# Side-chain swaps in a nanobody against a Clostridium helix-turn-helix protein

The target is a helix-turn-helix protein from Clostridium, and the sequence used may be a single domain of it.

Target sequence: MLQSQIRKLRMEAGLQPEEAMEKLKISYSFLNKIELGDRRPGRDLIKRMSKVYGCSVDIIYNAIDEGVCQKC

Starting nanobody sequence: EVQLVESGGGLVQPGGSLRLSCTASGMISGIHRMGWYRQAPGNQRELAATINSNDFERYADSVKGRFTISRDKNTVYLQMNSLKPEDTAVYYCHLSILRSILNFESYWGQGTQVTVSS

Computed backbone of the complex, before any changes:
């Protein structure tokens, strides 16, 4: 099973993808690519994720670095 | 262990106000998000309002402008104004705790009945 750690942070924040894309000011496609590990968010987006998801930037960076793990 | 103590529900006429409170205690280091979800008879539990550790607030569309969430340390408050019969539901306090990196725990209160009778 693929486990996207950044997707987990969105889900724990209680956000559906449609709401997250609006709050983060990104496209649905870009959000999906980030959650699948195909793209890395830049510094400004990481700051917005931190605010919207309620996690420190360190938690966001760790989730990005963990990426998508089949056994996580 | 974690305890959630809810108060503030009751019976009110349309147009009235109620204030819910929920205090978390116990092993509550790492509070990530708190708030209320509500469940009317025959419906699924839905978000009413939440506030996260960065004071980011979320509201259901049906309550925007009427409900206000706030937090003081480990207590969260929901001020419910201009209440409508459609707001009648059991309101459940919800607590999300981040225990360690990516290790989230979720806790729910017992629920408090809010009844808005026309």
């Amino acid at each position: 099973m693929l486990q996207s750690q950044i997707r987990k942070l969105r889900m724990e924040a209680g956000l559906q993808p449609e709401e997250a894309m609006e709050k983060l000011k990104i496209s649905y496609s870009f959000l999906n690519k980030i959650e699948l590990g195909d793209r890395r968010p830049g510094r400004d987006l990481i700051k917005r994720m931190s605010k919207v998801y309620g996690c420190s930037v360190d938690i966001i960076y760790n989730a990005i670095d963990e990426g998508v793990c089949q056994k996580c | 262990e974690v305890q959630l103590v809810e108060s503030g529900g009751g019976l009110v006429q349309p147009g009235g106000s109620l204030r819910l409170s929920c205090t978390a205690s116990g092993m509550i280091s790492g509070i990530h998000r708190m708030g209320w979800y509500r469940q009317a008879p025959g419906n699924q539990r839905e978000l009413a309002a939440t506030i996260n550790s960065n004071d980011f607030e979320r509201y259901a569309d049906s309550v925007k402008g009427r409900f206000t969430i706030s937090r003081d340390k480990n207590t969260v408050y929901l001020q419910m104004n201009s209440l409508k019969p459609e707001d009648t539901a059991v309101y459940y306090c919800h607590l999300s705790i981040l225990r360690s990196i990516l290790n989230f725990e979720s806790y729910w209160g017992q629920g408090t009945q809010v009844t808005v009778s026309s």

The target's site includes a helix bearing Lys8, Leu9, Glu12 and Ala13, a helical stretch from Ser50 to Tyr53, and the loop after each. The binder reaches it with its three variable loops, CDR1, CDR2 and CDR3. Numbering runs sequentially along each chain and follows no antibody scheme.

All structures and binding effects here are computed, so they are plausible estimates rather than measurements. Each step alters the working design, meaning the best so far, and is judged against it.

## Step 1: S96N

Problem: What follows when the binder's Ser96, in CDR3, becomes asparagine?

Solution: The swap is predicted to be advantageous and is kept. Serine only grazes the target's Glu12, whereas asparagine hydrogen-bonds to it, probably thanks to its longer reach. Nearby, the binder's Leu102 trades a backbone hydrogen bond to target Lys8 for packing against it, and its Leu98 eases off target Ile59.

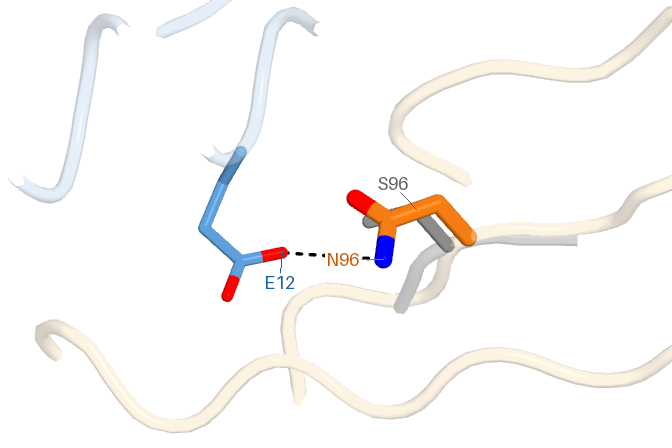
S96N beside target Glu12, with the old side chain gray, the new one orange and the target blue. Here and below, any dashes link polar atoms that lie close in one sampled model; a bond that most other predictions lack is treated as absent in the text.

## Step 2: R58N

Problem: How does the design fare with asparagine in place of Arg58 in CDR2?

Solution: This is predicted to be advantageous, and Asn58 joins the working design. Arginine forms a salt bridge with the target's Glu19, a hydrogen bond to its Gly14 backbone and a packing contact with its Leu15. Asparagine merely brushes these residues and target Lys23, so the contacts do not explain the gain.

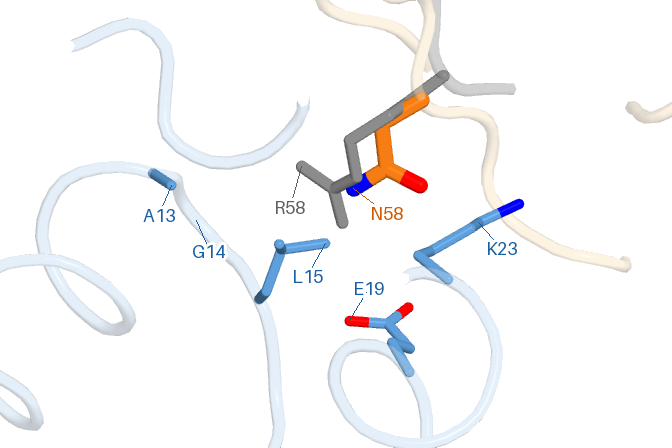
R58N with target Gly14, Leu15, Glu19 and Lys23.

## Step 3: N58D

Problem: What if the binder's Asn58 becomes aspartate?

Solution: The swap is predicted to be tolerated, with no real change, so Asn58 stays. Aspartate puts a negative charge near the target's Glu19, and the binder's Ile101 loses its contact with target Asn62. The like charges may matter little because position 58 is only loosely engaged.

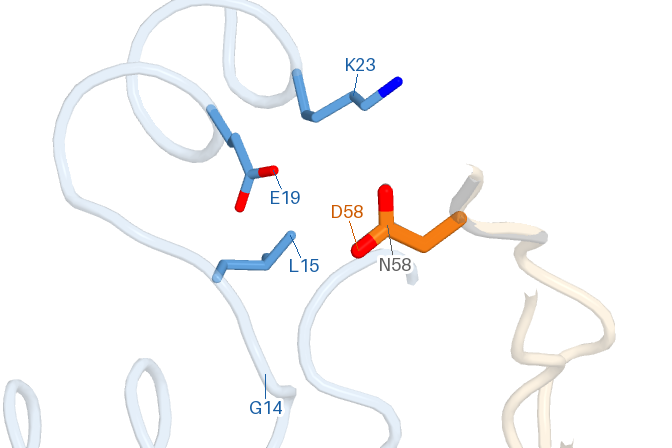
N58D with target Gly14, Leu15, Glu19 and Lys23.

## Step 4: N58H and L98P

Problem: What comes of pairing histidine at CDR2 position 58 with proline at CDR3 position 98?

Solution: Together they are predicted to be severely damaging, and both are dropped. The binder's Asn58 and Leu98 touch the target only lightly, the latter at Ile59, yet the variant has no reliable modelled placement. Proline could distort CDR3 by restricting its backbone, but this step cannot separate the swaps.

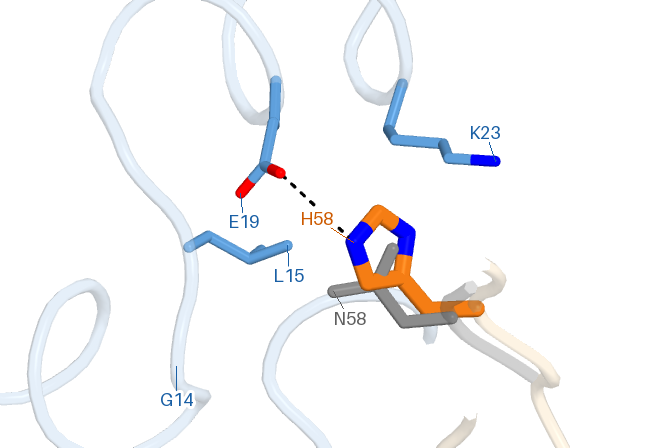
N58H with target Gly14, Leu15, Glu19 and Lys23.

## Step 5: H32Y

Problem: How does tyrosine compare with His32 in CDR1?

Solution: It is predicted to be highly damaging, and His32 remains. Histidine rests against the target's Glu12 and Gly54 and hydrogen-bonds to its Tyr53 backbone. With tyrosine, the arrangement of the complex becomes uncertain. The larger ring may not fit where histidine bridges the two parts of the site.

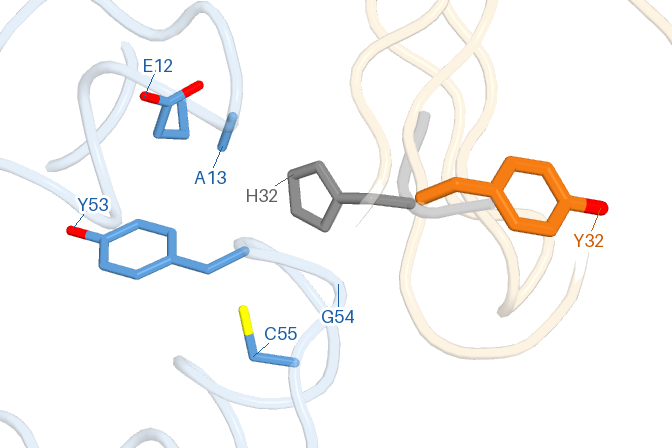
H32Y laid onto the earlier design's pose, with target Glu12, Tyr53 and Gly54.

## Step 6: F104M

Problem: What does methionine do in place of Phe104 in CDR3?

Solution: The swap is predicted to be very damaging and is discarded. Phenylalanine lies against Leu9 and Glu12 on the target's helix, while the variant yields no dependable complex. A flexible chain, though nonpolar, may be a poor substitute for that flat ring.

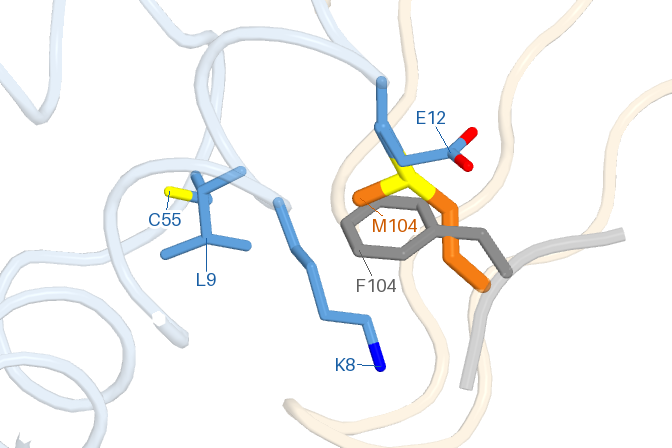
F104M with target Lys8, Leu9, Glu12 and Cys55.

## Step 7: F104H

Problem: What happens when the binder's Phe104 becomes histidine?

Solution: Histidine is predicted to be strongly damaging, so Phe104 stays. The variant's contacts are too uncertain to read. Its ring is smaller and more polar, and presumably covers the target's Leu9 less well.

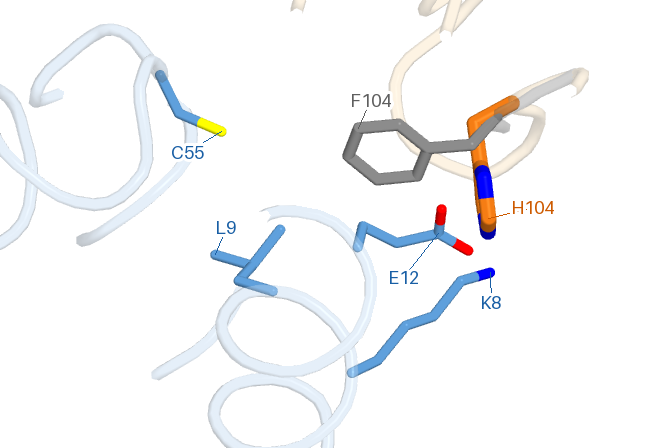
F104H overlaid on the earlier design's pose, with target Lys8, Leu9 and Glu12.

## Step 8: F104E

Problem: How does glutamate fare at the binder's position 104?

Solution: This swap is predicted to be severely damaging and is set aside. No trustworthy placement emerges. Glutamate would remove the ring from the target's Leu9 and bring an acid near its Glu12, and either change could be costly.

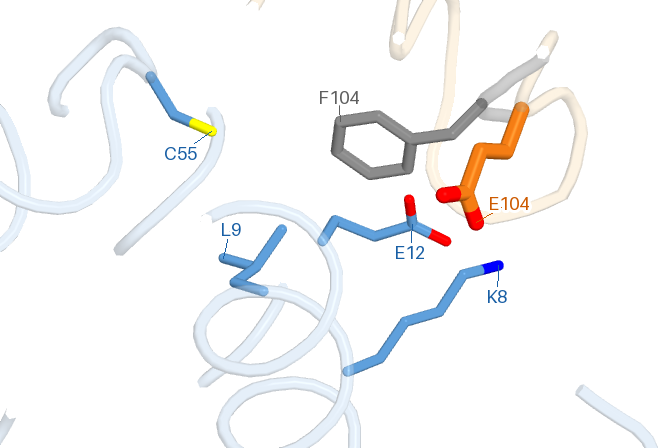
F104E laid onto the earlier design's pose, with target Lys8, Leu9 and Glu12.

## Step 9: F104Y

Problem: What is the effect of turning the binder's Phe104 into tyrosine?

Solution: The effect is predicted to be highly damaging, and phenylalanine is retained. Tyrosine adds only a hydroxyl to the ring that meets target Leu9 and Glu12, yet the binder can no longer be placed with confidence. The spot may lack room, or a partner, for a polar tip.

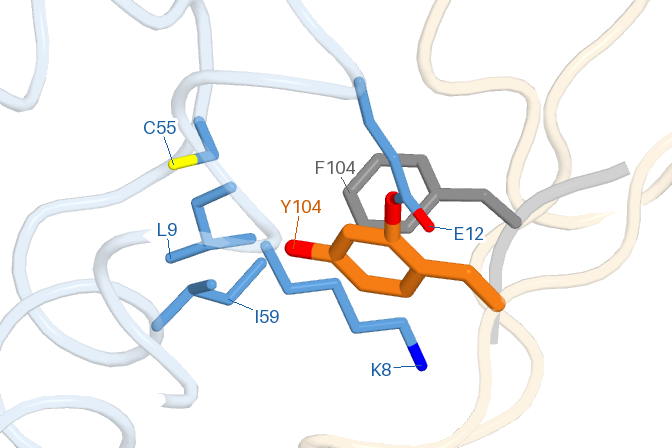
F104Y with target Leu9, Glu12, Cys55 and Ile59.

## Step 10: N52S

Problem: What if Asn52 in CDR2 is shortened to serine?

Solution: Shortening it is predicted to be very damaging, so Asn52 stays. Asparagine hydrogen-bonds to the target's backbone at Lys51 and Val52 and sits against its Gly54. The variant settles into no convincing arrangement. Helix ends expose backbone carbonyls that suit an amide donor, and serine may be too short to reach them.

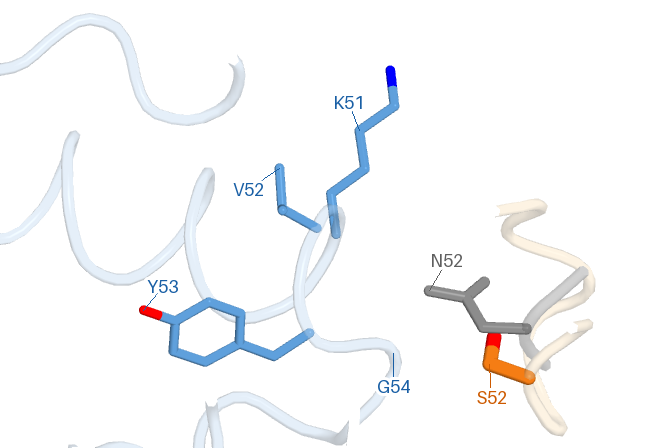
N52S with target Lys51, Val52, Tyr53 and Gly54.

## Step 11: N58H

Problem: What does histidine at the binder's position 58 do on its own?

Solution: It is predicted to be tolerated, leaving the design about level, and Asn58 is kept. Histidine packs against the target's Leu15 and Glu19 and hydrogen-bonds to the latter, but does no better than asparagine's light touch. This suggests that the damage in step 4 comes from L98P, alone or in combination.

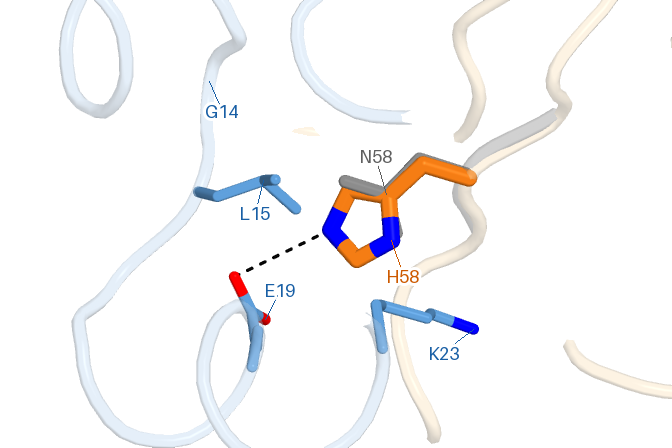
N58H beside target Gly14, Leu15, Glu19 and Lys23.

## Step 12: R33K

Problem: How does lysine compare with Arg33 in CDR1?

Solution: Lysine is predicted to be damaging and is not adopted. Arginine hydrogen-bonds to the target's backbone at both Glu12 and Ala13. Lysine still leans on Ala13 but bonds only to Glu12, and the binder's Asn96 loses its own bond to that residue's backbone. Since the charge is unchanged, arginine's forked set of donors is probably what counts.

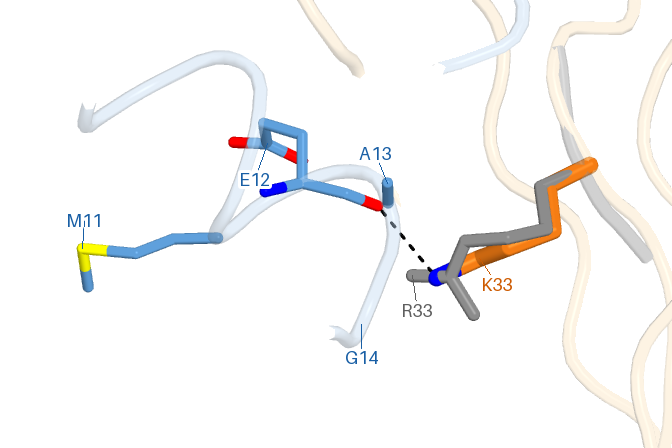
R33K with target Met11, Glu12, Ala13 and Gly14.

## Step 13: F104R

Problem: What follows when arginine replaces the binder's Phe104?

Solution: The swap is predicted to be strongly damaging, and Phe104 remains. Arginine could in principle pair with the target's Glu12, but no credible complex appears. As with the other replacements, the likely loss is a nonpolar ring of just the size to lie against target Leu9.

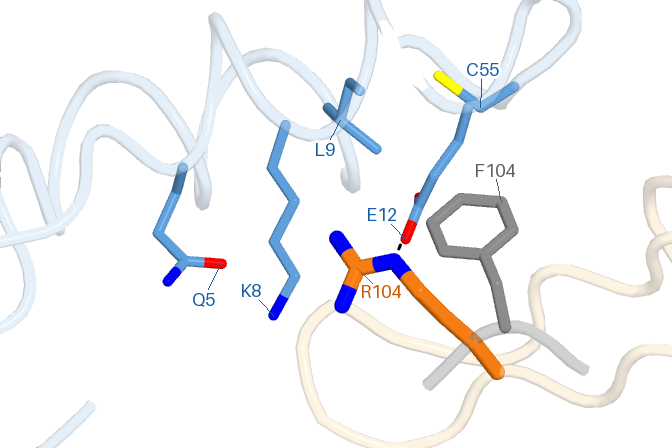
F104R with target Gln5, Lys8, Leu9 and Glu12.

## Step 14: N54D and N58E

Problem: What happens when CDR2 takes aspartate at 54 and glutamate at 58?

Solution: The pair is predicted to be severely damaging, and neither is kept. In the working design, Asn54 hydrogen-bonds to the target's Ser50 backbone and Asn58 lies near target Glu19. The variant's position is unresolved. Aspartate cannot normally donate a hydrogen bond, and glutamate might repel Glu19, but neither swap can be singled out.

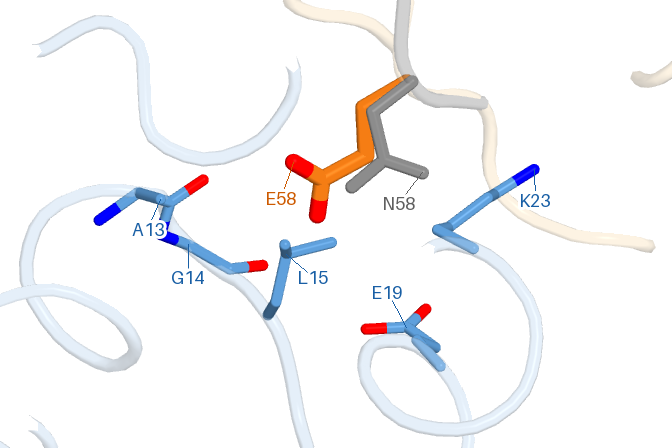
N58E overlaid on the earlier design's pose, with target Leu15, Glu19 and Lys23.

## Step 15: I101L

Problem: What if Ile101 in CDR3 becomes its isomer, leucine?

Solution: Leucine is predicted to be tolerated, making little difference, so Ile101 stays. It keeps the contact with target Asn62 and adds one with Ile59. The binder's Leu98 and Leu102 gain packing on target Ile59 and Ala63 respectively, its Asn58 bonds to the target's Gly14 backbone, and its Lys64 no longer sits near target Lys23. Its Asn96, however, loses the bond to the target's Glu12 backbone, which may offset these gains.

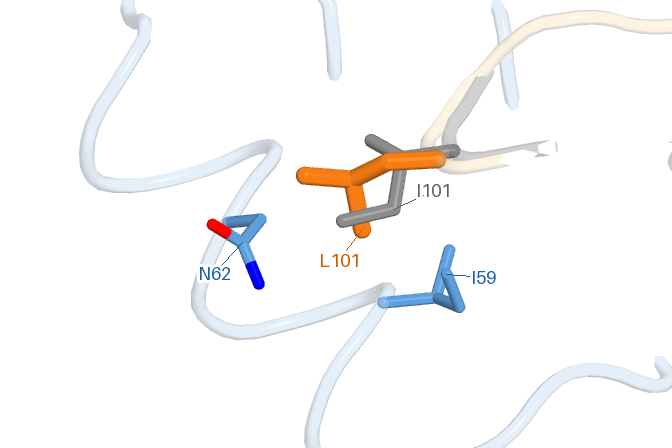
I101L with target Ile59 and Asn62.

## Step 16: N54M and I101V

Problem: How does the design fare with methionine at CDR2 position 54 and valine at CDR3 position 101?

Solution: The combination is predicted to be advantageous, and both swaps are carried forward. Asn54's bond to the target's Ser50 backbone gives way to methionine packing against target Lys51, Gly54 and Cys55, plus a hydrogen bond from its own backbone to Lys51. The binder's Phe56 also gains contact with that lysine, while Val101 loses target Asn62 and finds no consistent partner. The added CDR2 packing is a plausible cause, but neither swap is tested alone.

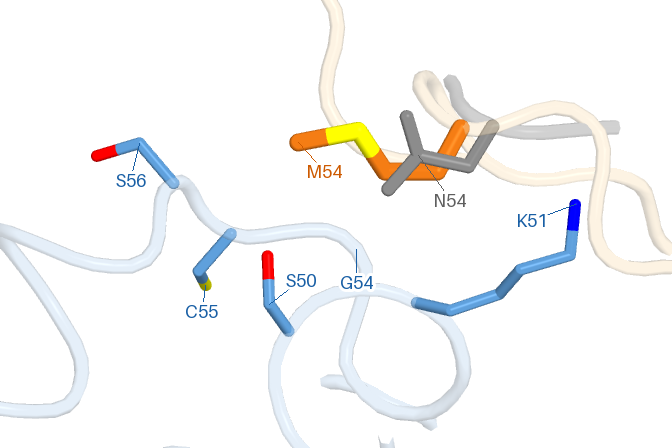
N54M with target Ser50, Lys51, Gly54 and Cys55.

## The resulting design

The best design overall comes from step 16 and carries N54M, R58N, S96N and I101V. It is predicted to be far better than the start, with moderate confidence in the modelled interface.

Final sequence: EVQLVESGGGLVQPGGSLRLSCTASGMISGIHRMGWYRQAPGNQRELAATINSMDFENYADSVKGRFTISRDKNTVYLQMNSLKPEDTAVYYCHLNILRSVLNFESYWGQGTQVTVSS

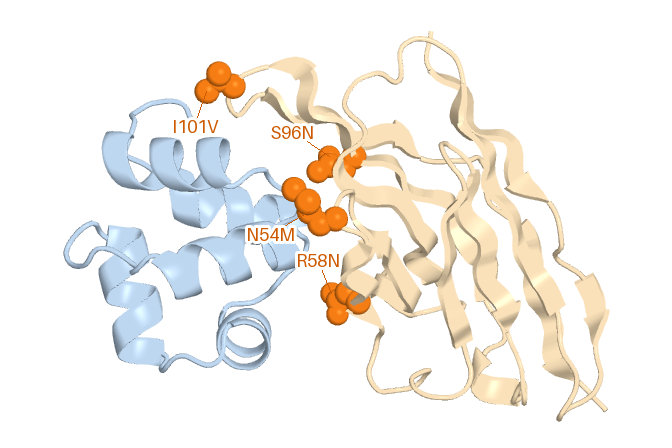
The whole final complex, with the target pale blue, the binder pale orange and side chains that differ from the start as orange spheres.

## What this target wants

Along the target's Lys8 to Ala13 stretch, the predictions favor nonpolar packing beside well-placed hydrogen-bond donors. The binder's Phe104 and Leu102 supply the packing, although Leu102 is never varied. Its Arg33 reaches the target backbone, and its Asn96 engages target Glu12.

Around the target's Lys51 to Cys55, they favor compact polar side chains that bond to backbone, as the binder's His32 and Asn52 do. Methionine at binder position 54 adds packing there, with a benefit seen only alongside Val101. Binder position 58 is more permissive: asparagine, aspartate and histidine fare alike, and asparagine is preferred to arginine despite the lost salt bridge.

The predictions argue against replacing the binder's Phe104, even with tyrosine, and against tyrosine at 32, lysine at 33 or serine at 52. Proline at 98 and the acidic pair at 54 and 58 are also suspect, though that evidence comes from double swaps.